# Ranking nanobody substitutions against a Bradyrhizobium DUF6894 protein

The target was a small DUF6894 domain-containing protein from Bradyrhizobium. Its binding site spanned helices, strands and loops, with hydrophobic side chains lying among polar and charged ones.

Target sequence: MPFYHFDLTNSETLAGERYVELPGDVEAMDSADVIARQLIMDHPELRHQDYAVLVTNEEGDEICRVPLDLLH

Starting nanobody: EVQLLESGGGEVQPGGSLRLSCAASGFTISRVLMSWYRQAPGKQREWVSTILSIGSTFYAESVKGRFTISRDNAKNTLYLQMSSLRAEDTAVYYCAALLLVGSSSSGVGLLAQTYWGQGTLVTVKP

The two are predicted to dock like this:
């Protein structure tokens, strides 16, 4: 199965996590959405700071970018 | 195995200072979001401070200017320097780490999971 890297990032900085093995891009994108929602729920101090969950593959290609400012 | 062990709590006079430590193992603290929380008797756990992997710091309004979060990456240890302590700061202080967990063998997604230490008690005398 392919490996993915999940970062917390904005236009000026990049924060990182270790690589994770997932079945494919769809599962990685779904996970990024779940992670973003958990992050903003647990860490509202990150709102309005232009952070996003960034997913890249082992080749460095951007798979998706989920902004944390997804308010309802 | 992820472990977080807080230390440095104790009794202190009003206006005093303490430095809390959180020794981490099973992961590298410089690569994750780390936080301090506190819980006073009979109250809900309250966020105190956060440090991001890139070094950005955030503080609750109640502690701004009095508390400083920092880390020593060589020792894999998180710190909270507390000064100008008040009775309202009396609580059990917890170190927390946000890590990604989950299995993909069946297509199950990935989650962000907060890991907690056991806590260290800070008592500010009346």
């Amino acid at each position: 199965m392919p490996f993915y890297h999940f970062d917390l990032t904005n236009s000026e900085t990049l924060a990182g996590e270790r690589y994770v093995e997932l079945p494919g891009d769809v599962e990685a994108m779904d996970s990024a959405d779940v992670i973003a929602r958990q992050l903003i729920m647990d860490h509202p101090e990150l709102r309005h700071q232009d952070y996003a969950v960034l997913v890249t593959n082992e080749e460095g290609d951007e798979i998706c970018r989920v902004p944390l400012d997804l308010l309802h | 195995e992820v472990q977080l062990l807080e230390s440095g709590g104790g009794e202190v006079q009003p206006g005093g200072s303490l430095r809390l430590s959180c020794a981490a193992s099973g992961f590298t603290i410089s690569r994750v979001l780390m936080s301090w929380y506190r819980q006073a008797p009979g109250k809900q756990r309250e966020w105190v401070s956060t440090i991001l992997s890139i070094g950005s710091t955030f503080y609750a309004e109640s502690v701004k200017g009095r508390f400083t979060i920092s880390r020593d990456n060589a020792k894999n240890t998180l710190y909270l320097q507390m000064s100008s302590l008040r009775a309202e700061d009396t609580a059990v202080y917890y170190c927390a780490a946000l890590l990604l967990v989950g299995s993909s063998s069946s297509g199950v997604g990935l989650l962000a999971q907060t890991y907690w230490g056991q806590g260290t008690l800070v008592t500010v005398k009346p």

All structures and binding changes here came from computation, and none was observed in an experiment. Each step was compared with the parent, meaning the best design up to that point. Numbering runs sequentially along each chain, not by an antibody scheme, and residues belong to the nanobody unless marked as the target's.

## Step 1: Ser105→Met/Leu110→Ala

This CDR3 pair left predicted binding about the same, and the starting design remained the parent. Leu110 had rested against target Phe6 and Val20. Alanine lost the first contact but kept the second, along with a backbone hydrogen bond to target Ser31. Met105 found no steady partner, and Ser104 lost its bond to the backbone of target Glu21. The contacts did not explain why these losses were tolerated.

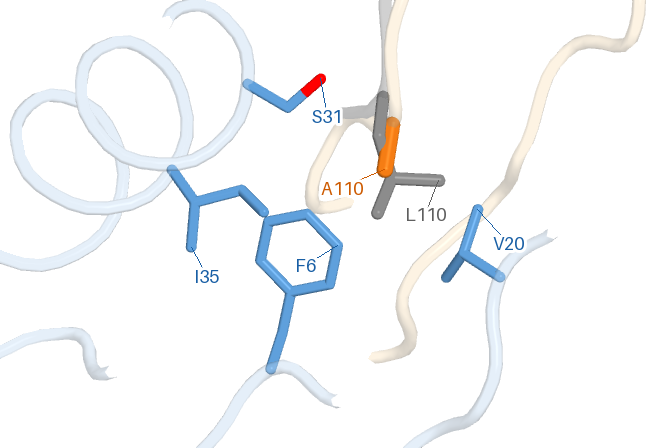
Leu110→Ala beside target Phe6, Val20, Ser31 and Ile35, with the old side chain gray, the new one orange and target residues blue. Each close-up shows one of several predicted models, with close polar atoms joined by dashes; some don't hold up in repeat predictions, and the text doesn't count them.

## Step 2: Gly109→Arg

Arginine at this CDR3 position was predicted to strengthen binding and was carried forward. Glycine had only grazed target Ser31, whereas arginine formed a salt bridge with target Asp30 on the same helix. That charge pairing was the likely benefit. Val108 also gained contact with target Pro23, while Ser104 lost its bond to target Glu21.

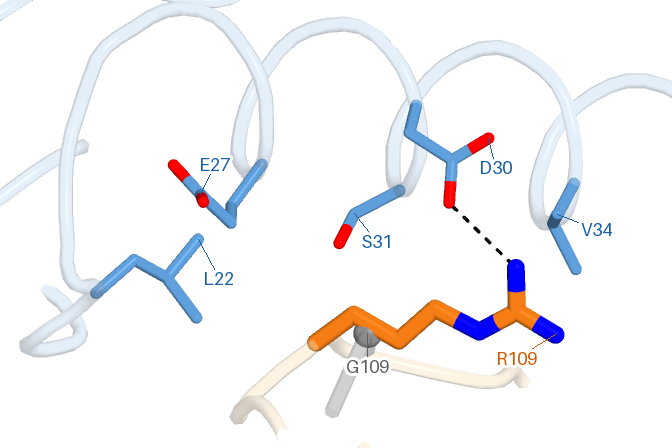
Gly109→Arg with target Glu27, Asp30, Ser31 and Val34.

## Step 3: Leu100→Phe

Predicted affinity decreased with phenylalanine at CDR3 position 100, so the parent kept leucine. Leu100 had leaned on target Ile35 in a helix. The variant could not be placed reliably on the target, leaving it unclear why the larger ring was unfavorable in this background.

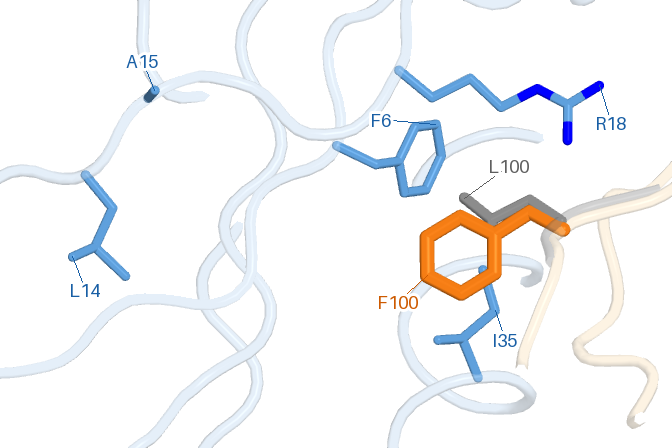
Leu100→Phe with target Phe6, Leu14, Arg18 and Ile35.

## Step 4: Ser35→Ala/Ser53→Thr

The calculation strongly disfavored this pair, and it was dropped. In the parent, CDR1 Ser35 brushed target His43, and CDR2 Ser53 had no steady partner. One substitution removed a hydroxyl and the other added a methyl group, but without a dependable model of the complex, neither could be singled out.

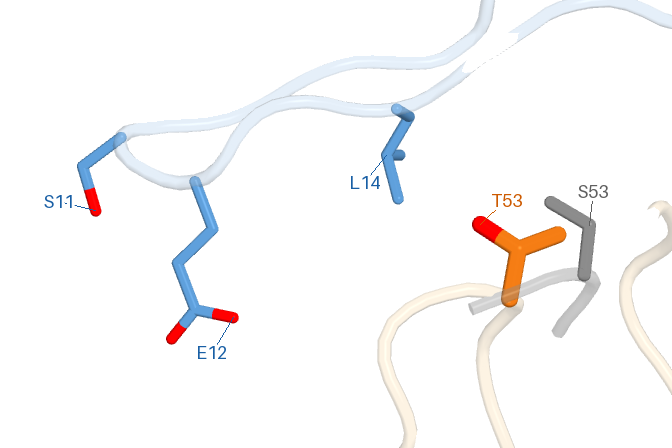
Ser53→Thr near target Ser11, Glu12 and Leu14.

## Step 5: Ser35→Arg

The Arg35 variant was expected to be a far weaker binder and was not kept. Its binding geometry was uncertain. Because the small serine already reached target His43, a plausible reading was that a long, charged side chain had too little room there.

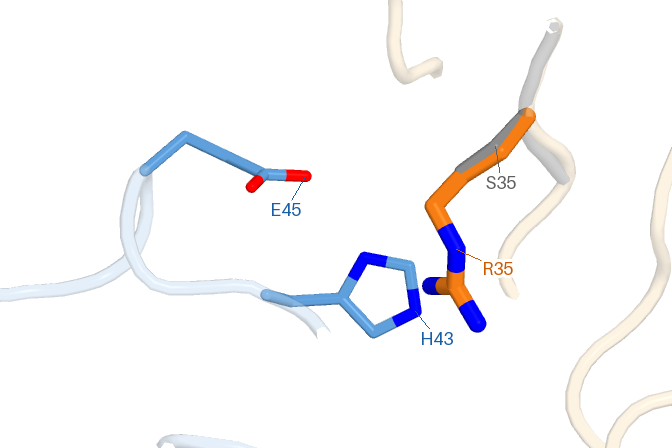
Ser35→Arg, laid onto the parent's pose, beside target His43 and Glu45.

## Step 6: Ser35→Ala/Leu52→Ile/Ser53→Ala

Predicted binding was much weaker with these three substitutions, and the parent stood. CDR2 Leu52 had nestled against target Leu8, Leu46 and Tyr51. Isoleucine branches closer to the backbone and might have fitted that hydrophobic patch poorly, though no reliable pose emerged. Ser35→Ala, shared with step 4, was another suspect but was never tested alone.

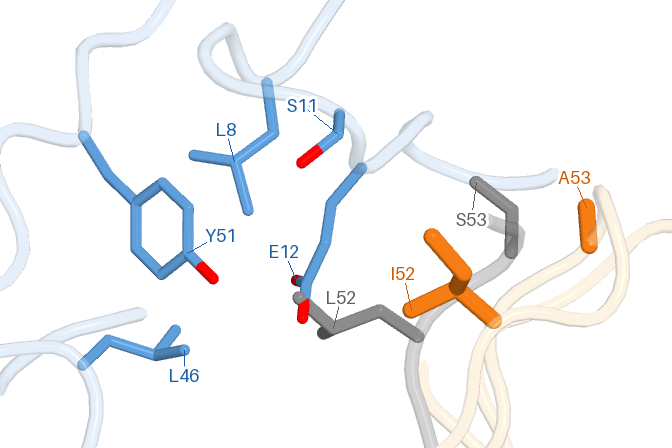
Leu52→Ile/Ser53→Ala with target Leu8, Glu12, Leu46 and Tyr51.

## Step 7: Ser30→Asn/Leu52→Met/Leu111→Tyr

This combination was predicted to weaken binding greatly and was set aside. Ser30 had made no steady contact, while Leu111 had skimmed target Val34, Ile35 and Gln38. A bulky tyrosine beside that helix, or a flexible methionine replacing the well-seated Leu52, could have spoiled the fit. The variant's placement was too uncertain to tell.

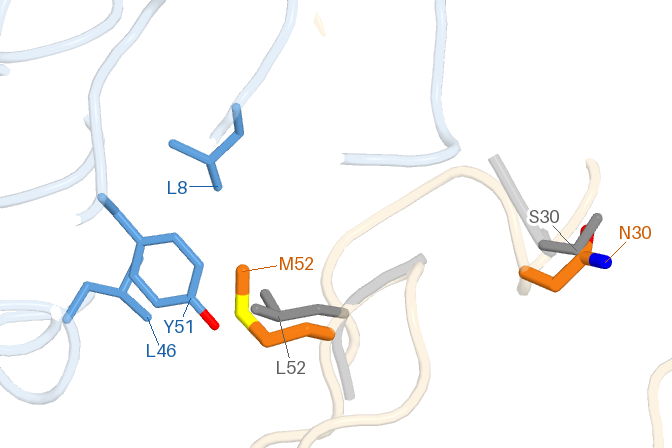
Ser30→Asn/Leu52→Met with target Leu8, Leu46 and Tyr51.

## Step 8: Gly102→Leu/Leu110→Val/Ala112→Leu

Predicted affinity was essentially unchanged by this CDR3 trio, so the parent stayed. Val110 preserved leucine's main contacts, and Leu102 just reached target Val20. Where Ala112 had met target Gln38, leucine also covered target Ile35 and Leu39, but Leu98 lost its own contact with the latter. Some of the new packing may therefore have been a trade. Hydrogen bonds from Ser53 and the Ile54 backbone to target Glu12 also appeared, without a net gain.

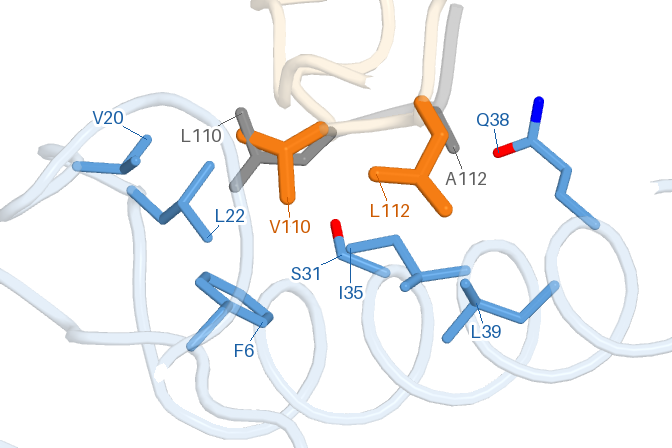
Leu110→Val/Ala112→Leu with target Phe6, Val20, Ile35, Gln38 and Leu39.

## Step 9: Ser56→Asn/Gly102→Leu/Ala112→Leu

The calculation favored this set, and all three substitutions entered the parent. CDR2 Ser56 had scarcely reached target Tyr51, whereas the longer asparagine hydrogen-bonded to it. Leu102 lightly touched target Leu22, and Leu112 again spread over target Ile35, Gln38 and Leu39 as Leu98 lost contact. Arg109 gained packing against target Val34, while Tyr37 lost its bond to the backbone of target Asp42.

Asn56 was a plausible contributor, but this variant also differed from step 8 in retaining Leu110, so the credit could not be assigned.

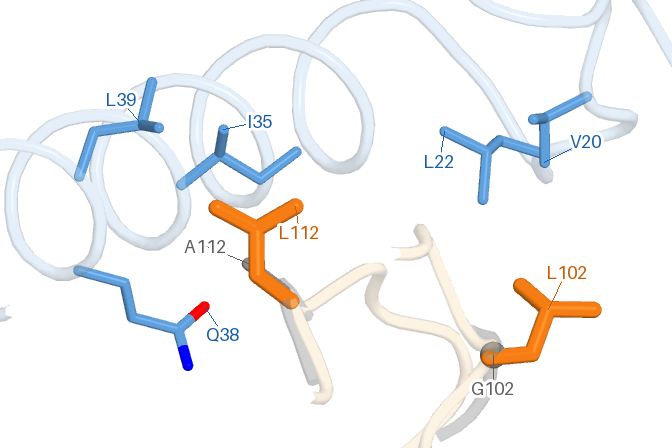
Gly102→Leu/Ala112→Leu with target Val20, Leu22, Ile35, Gln38 and Leu39.

## Step 10: Ile54→Asp/Leu100→Phe

Predicted binding was stronger with this pair, which gave the next parent. Position 54 in CDR2 exchanged packing against target Thr13 for a hydrogen bond to target Tyr51, whose hydroxyl is a natural partner for a carboxylate. Phe100 kept leucine's contact with target Ile35 and added target Arg18. Since the same ring had been disfavored in step 3, its value apparently depended on the surrounding sequence.

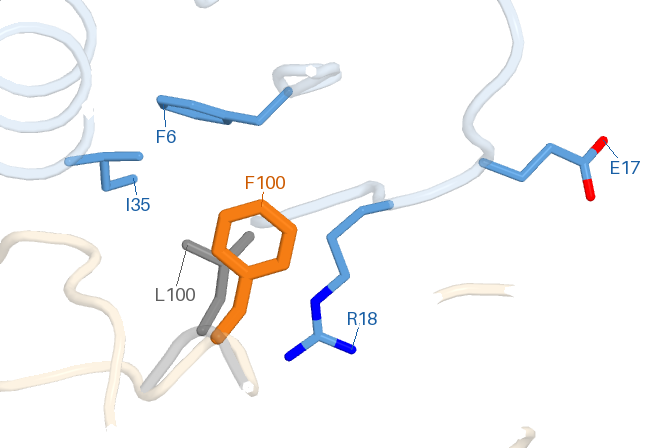
Leu100→Phe with target Phe6, Glu17, Arg18 and Ile35.

## Step 11: Arg31→Thr/Leu110→Asp/Leu112→Gln

Predicted affinity decreased sharply, and none of the three was kept. Leu110 had contacted target Phe6, Val20 and Ile35 and bonded through its backbone to target Ser31. Aspartate held none of these, and neighboring Arg109 lost its salt bridge. Gln112 stayed against the target helix, while Thr31 gave up only a faint contact. Placing a charge on a hydrophobic patch was the likeliest cause, although it was not isolated.

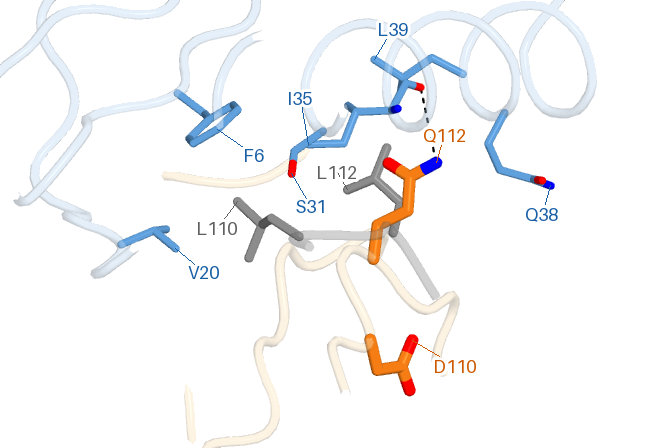
Leu110→Asp/Leu112→Gln with target Phe6, Val20, Ser31, Ile35 and Gln38.

## Step 12: Leu112→Ala

Returning to alanine was predicted to strengthen binding, and the change was adopted. It gave up target Ile35 and Leu39 but kept its packing and backbone hydrogen bond with target Gln38. Meanwhile Leu98 regained target Leu39, and Ser53 bonded to target Glu17. The smaller residue probably let other parts of the interface settle, showing that a substitution inherited from a favorable set can be worth undoing.

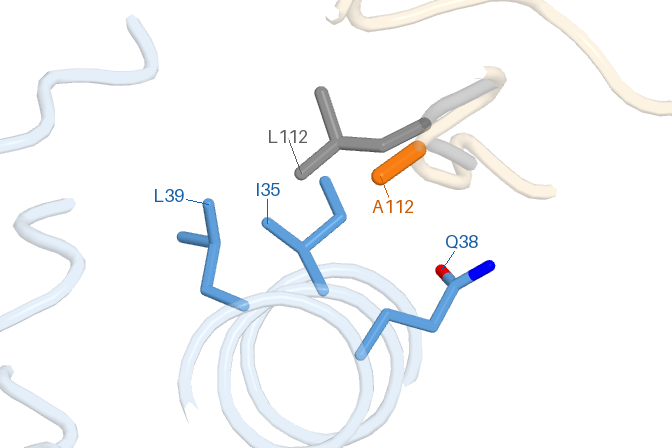
Leu112→Ala beside target Ile35, Gln38 and Leu39.

## Step 13: Phe100→Leu

With leucine restored, the nanobody was expected to be a weaker binder, so Phe100 stayed. Phenylalanine had contacted target Phe6, Glu17, Arg18 and Ile35, with a backbone hydrogen bond to that arginine. Leucine reached only target Phe6 and Ile35. Ser53 also lost target Glu17, and Leu110 lost target Arg18. In this parent, the broad ring seemed to help hold the nanobody against that strand.

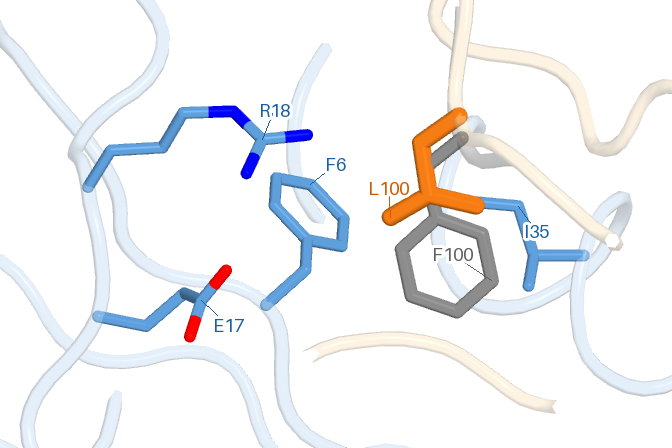
Phe100→Leu among target Phe6, Glu17, Arg18 and Ile35.

## Step 14: Arg31→His/Phe100→Asp

This pair was heavily disfavored by the calculation and discarded. His31 traded arginine's bond to the backbone of target Gly16 for one to target Glu17. Asp100 formed a salt bridge with target Arg18 but abandoned target Phe6 and Ile35, and Leu102 and Val108 lost packing too. The new polar contacts apparently could not repay the loss of hydrophobic burial.

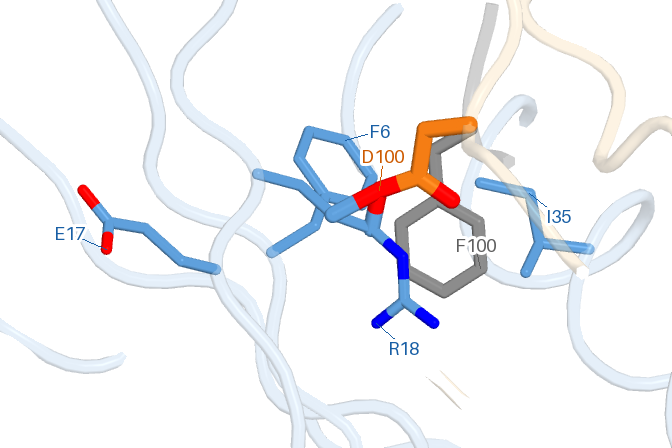
Phe100→Asp with target Phe6, Glu17, Arg18 and Ile35.

## Step 15: Thr50→Ser/Arg109→Ile

Together these were predicted to weaken binding, leaving the parent in place. Ser50 kept the hydrogen bond to target Glu45 but, lacking threonine's methyl group, no longer packed against it. Ile109 could not pair with target Asp30 and made only glancing contacts nearby. Either loss could have mattered.

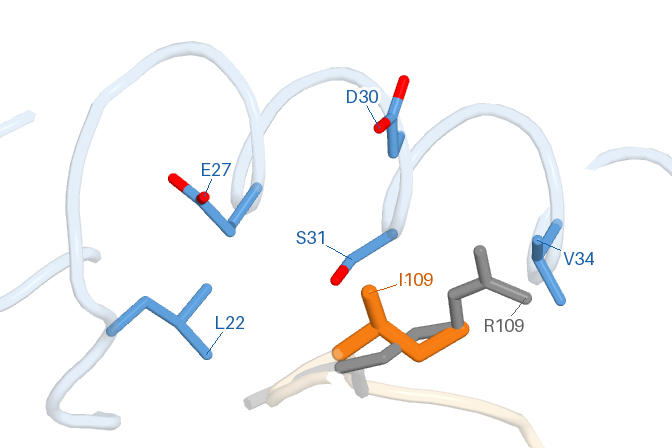
Arg109→Ile near target Glu27, Asp30, Ser31 and Val34.

## Step 16: Ser35→Tyr/Arg109→Ser/Thr114→Asp

Predicted binding was far weaker for this trio, which was rejected. Tyr35 pressed against target His43, and the nanobody shifted on the target. Ser109 lost the salt bridge, while Asp114 brought a negative charge close to target Asp42, where threonine had made no steady contact. Crowding, lost attraction and repulsion may all have contributed.

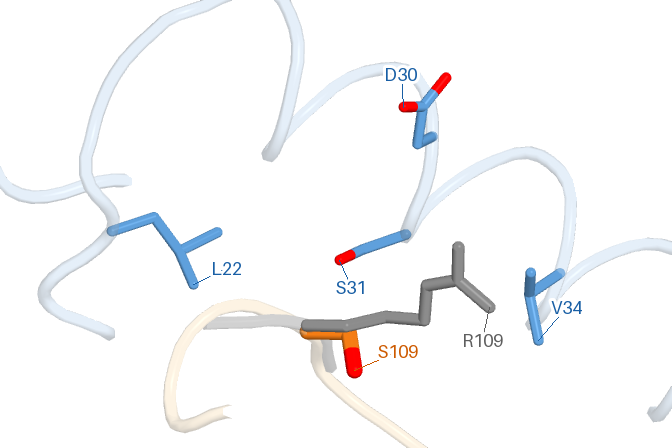
Arg109→Ser near target Leu22, Asp30, Ser31 and Val34.

## Step 17: Phe100→Leu/Arg109→Leu

Predicted affinity decreased with the two leucines, and neither was retained. Leu100 again lost target Glu17 and Arg18. Leu109 lay against target Asp30 but offered no complementary charge. Because Phe100→Leu was already unfavorable alone, the separate cost of replacing arginine remained unclear.

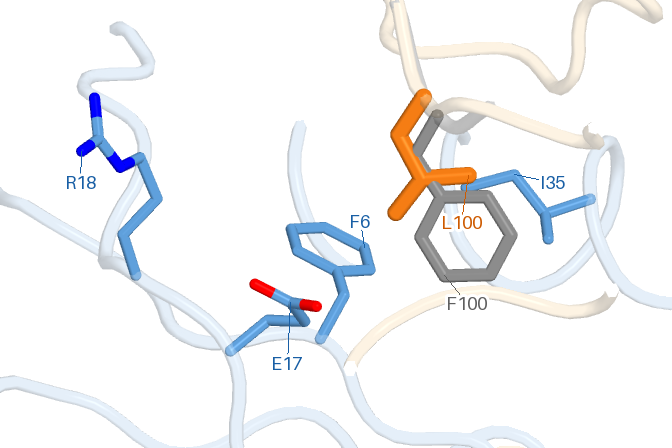
Phe100→Leu beside target Phe6, Glu17, Arg18 and Ile35.

## Step 18: Leu33→Trp

Tryptophan at this CDR1 position was expected to give a much weaker binder, so leucine remained. Leu33 had sat against target His43. The large indole may have been too bulky there, though the variant yielded no trustworthy arrangement to confirm it.

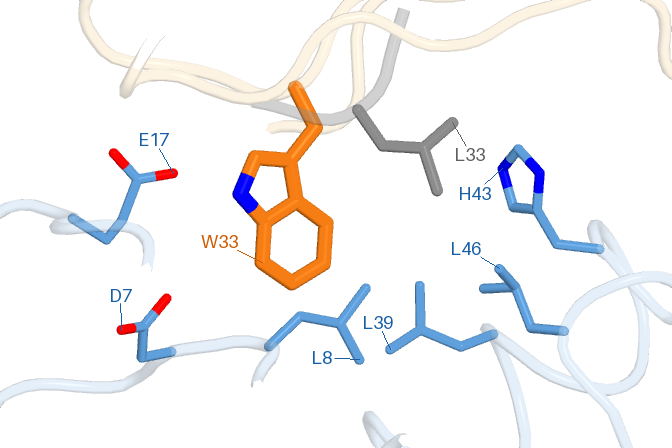
Leu33→Trp with target Leu8, Leu39, His43 and Leu46.

## Step 19: Phe100→Gln

Glutamine was predicted to weaken binding severely and was not adopted. The backbone hydrogen bond to target Arg18 survived, but all of the ring's packing disappeared. This suggested that nonpolar bulk mattered here: in this parent, phenylalanine ranked above the smaller leucine and far above polar glutamine.

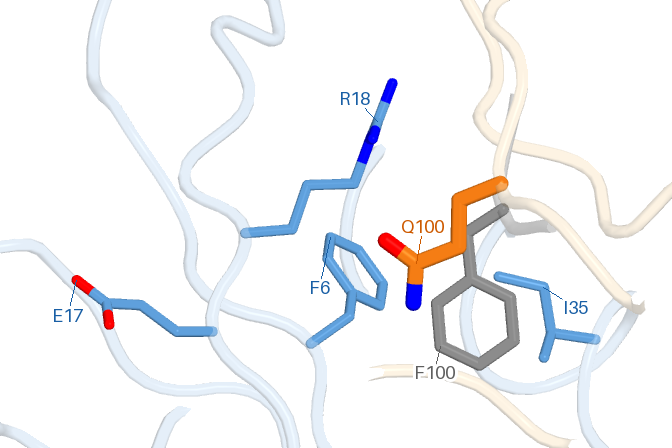
Phe100→Gln among target Phe6, Glu17, Arg18 and Ile35.

## The final design and what the predictions favor

The best design overall came from step 12, with predicted binding far stronger than at the start. It carried Ile54→Asp/Ser56→Asn/Leu100→Phe/Gly102→Leu/Gly109→Arg.

Final nanobody: EVQLLESGGGEVQPGGSLRLSCAASGFTISRVLMSWYRQAPGKQREWVSTILSDGNTFYAESVKGRFTISRDNAKNTLYLQMSSLRAEDTAVYYCAALLFVLSSSSGVRLLAQTYWGQGTLVTVKP

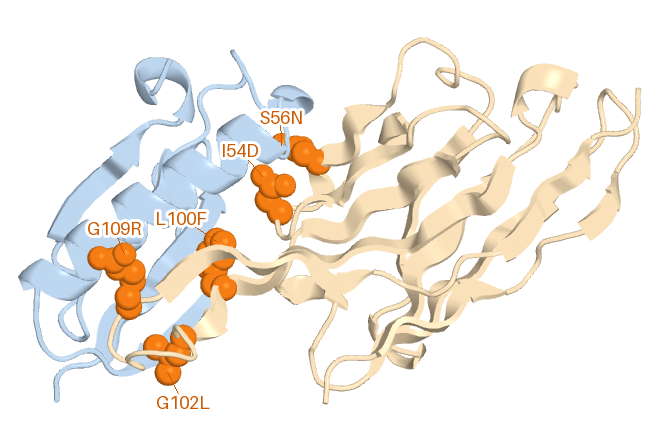
The whole final complex, with the target pale blue, the nanobody pale orange and side chains that differ from the start as orange spheres.

In CDR3, the predictions favored hydrophobic coverage of target Phe6, Val20 and Ile35. Phenylalanine served best at position 100, though only in the later background. Position 110 held leucine and tolerated smaller nonpolar residues in combined substitutions. Arginine at 109 complemented target Asp30, and alanine was preferred to leucine at 112, where it left Leu98 in contact with target Leu39.

Elsewhere, the favored design kept Leu33 against target His43 and Leu52 and Phe58 around target Leu46. Trp47 and Thr50 hydrogen-bonded to target Glu45, Ser53 to target Glu17, and Asp54 and Asn56 to target Tyr51, although these bonds were not tested individually.

The clearest things to avoid were tryptophan at 33, arginine at 35 and a polar side chain at 100. Combined substitutions also argued, less directly, against any other replacement of Ser35, against changing Leu52, and against an acidic residue at 110 or at 114 near target Asp42.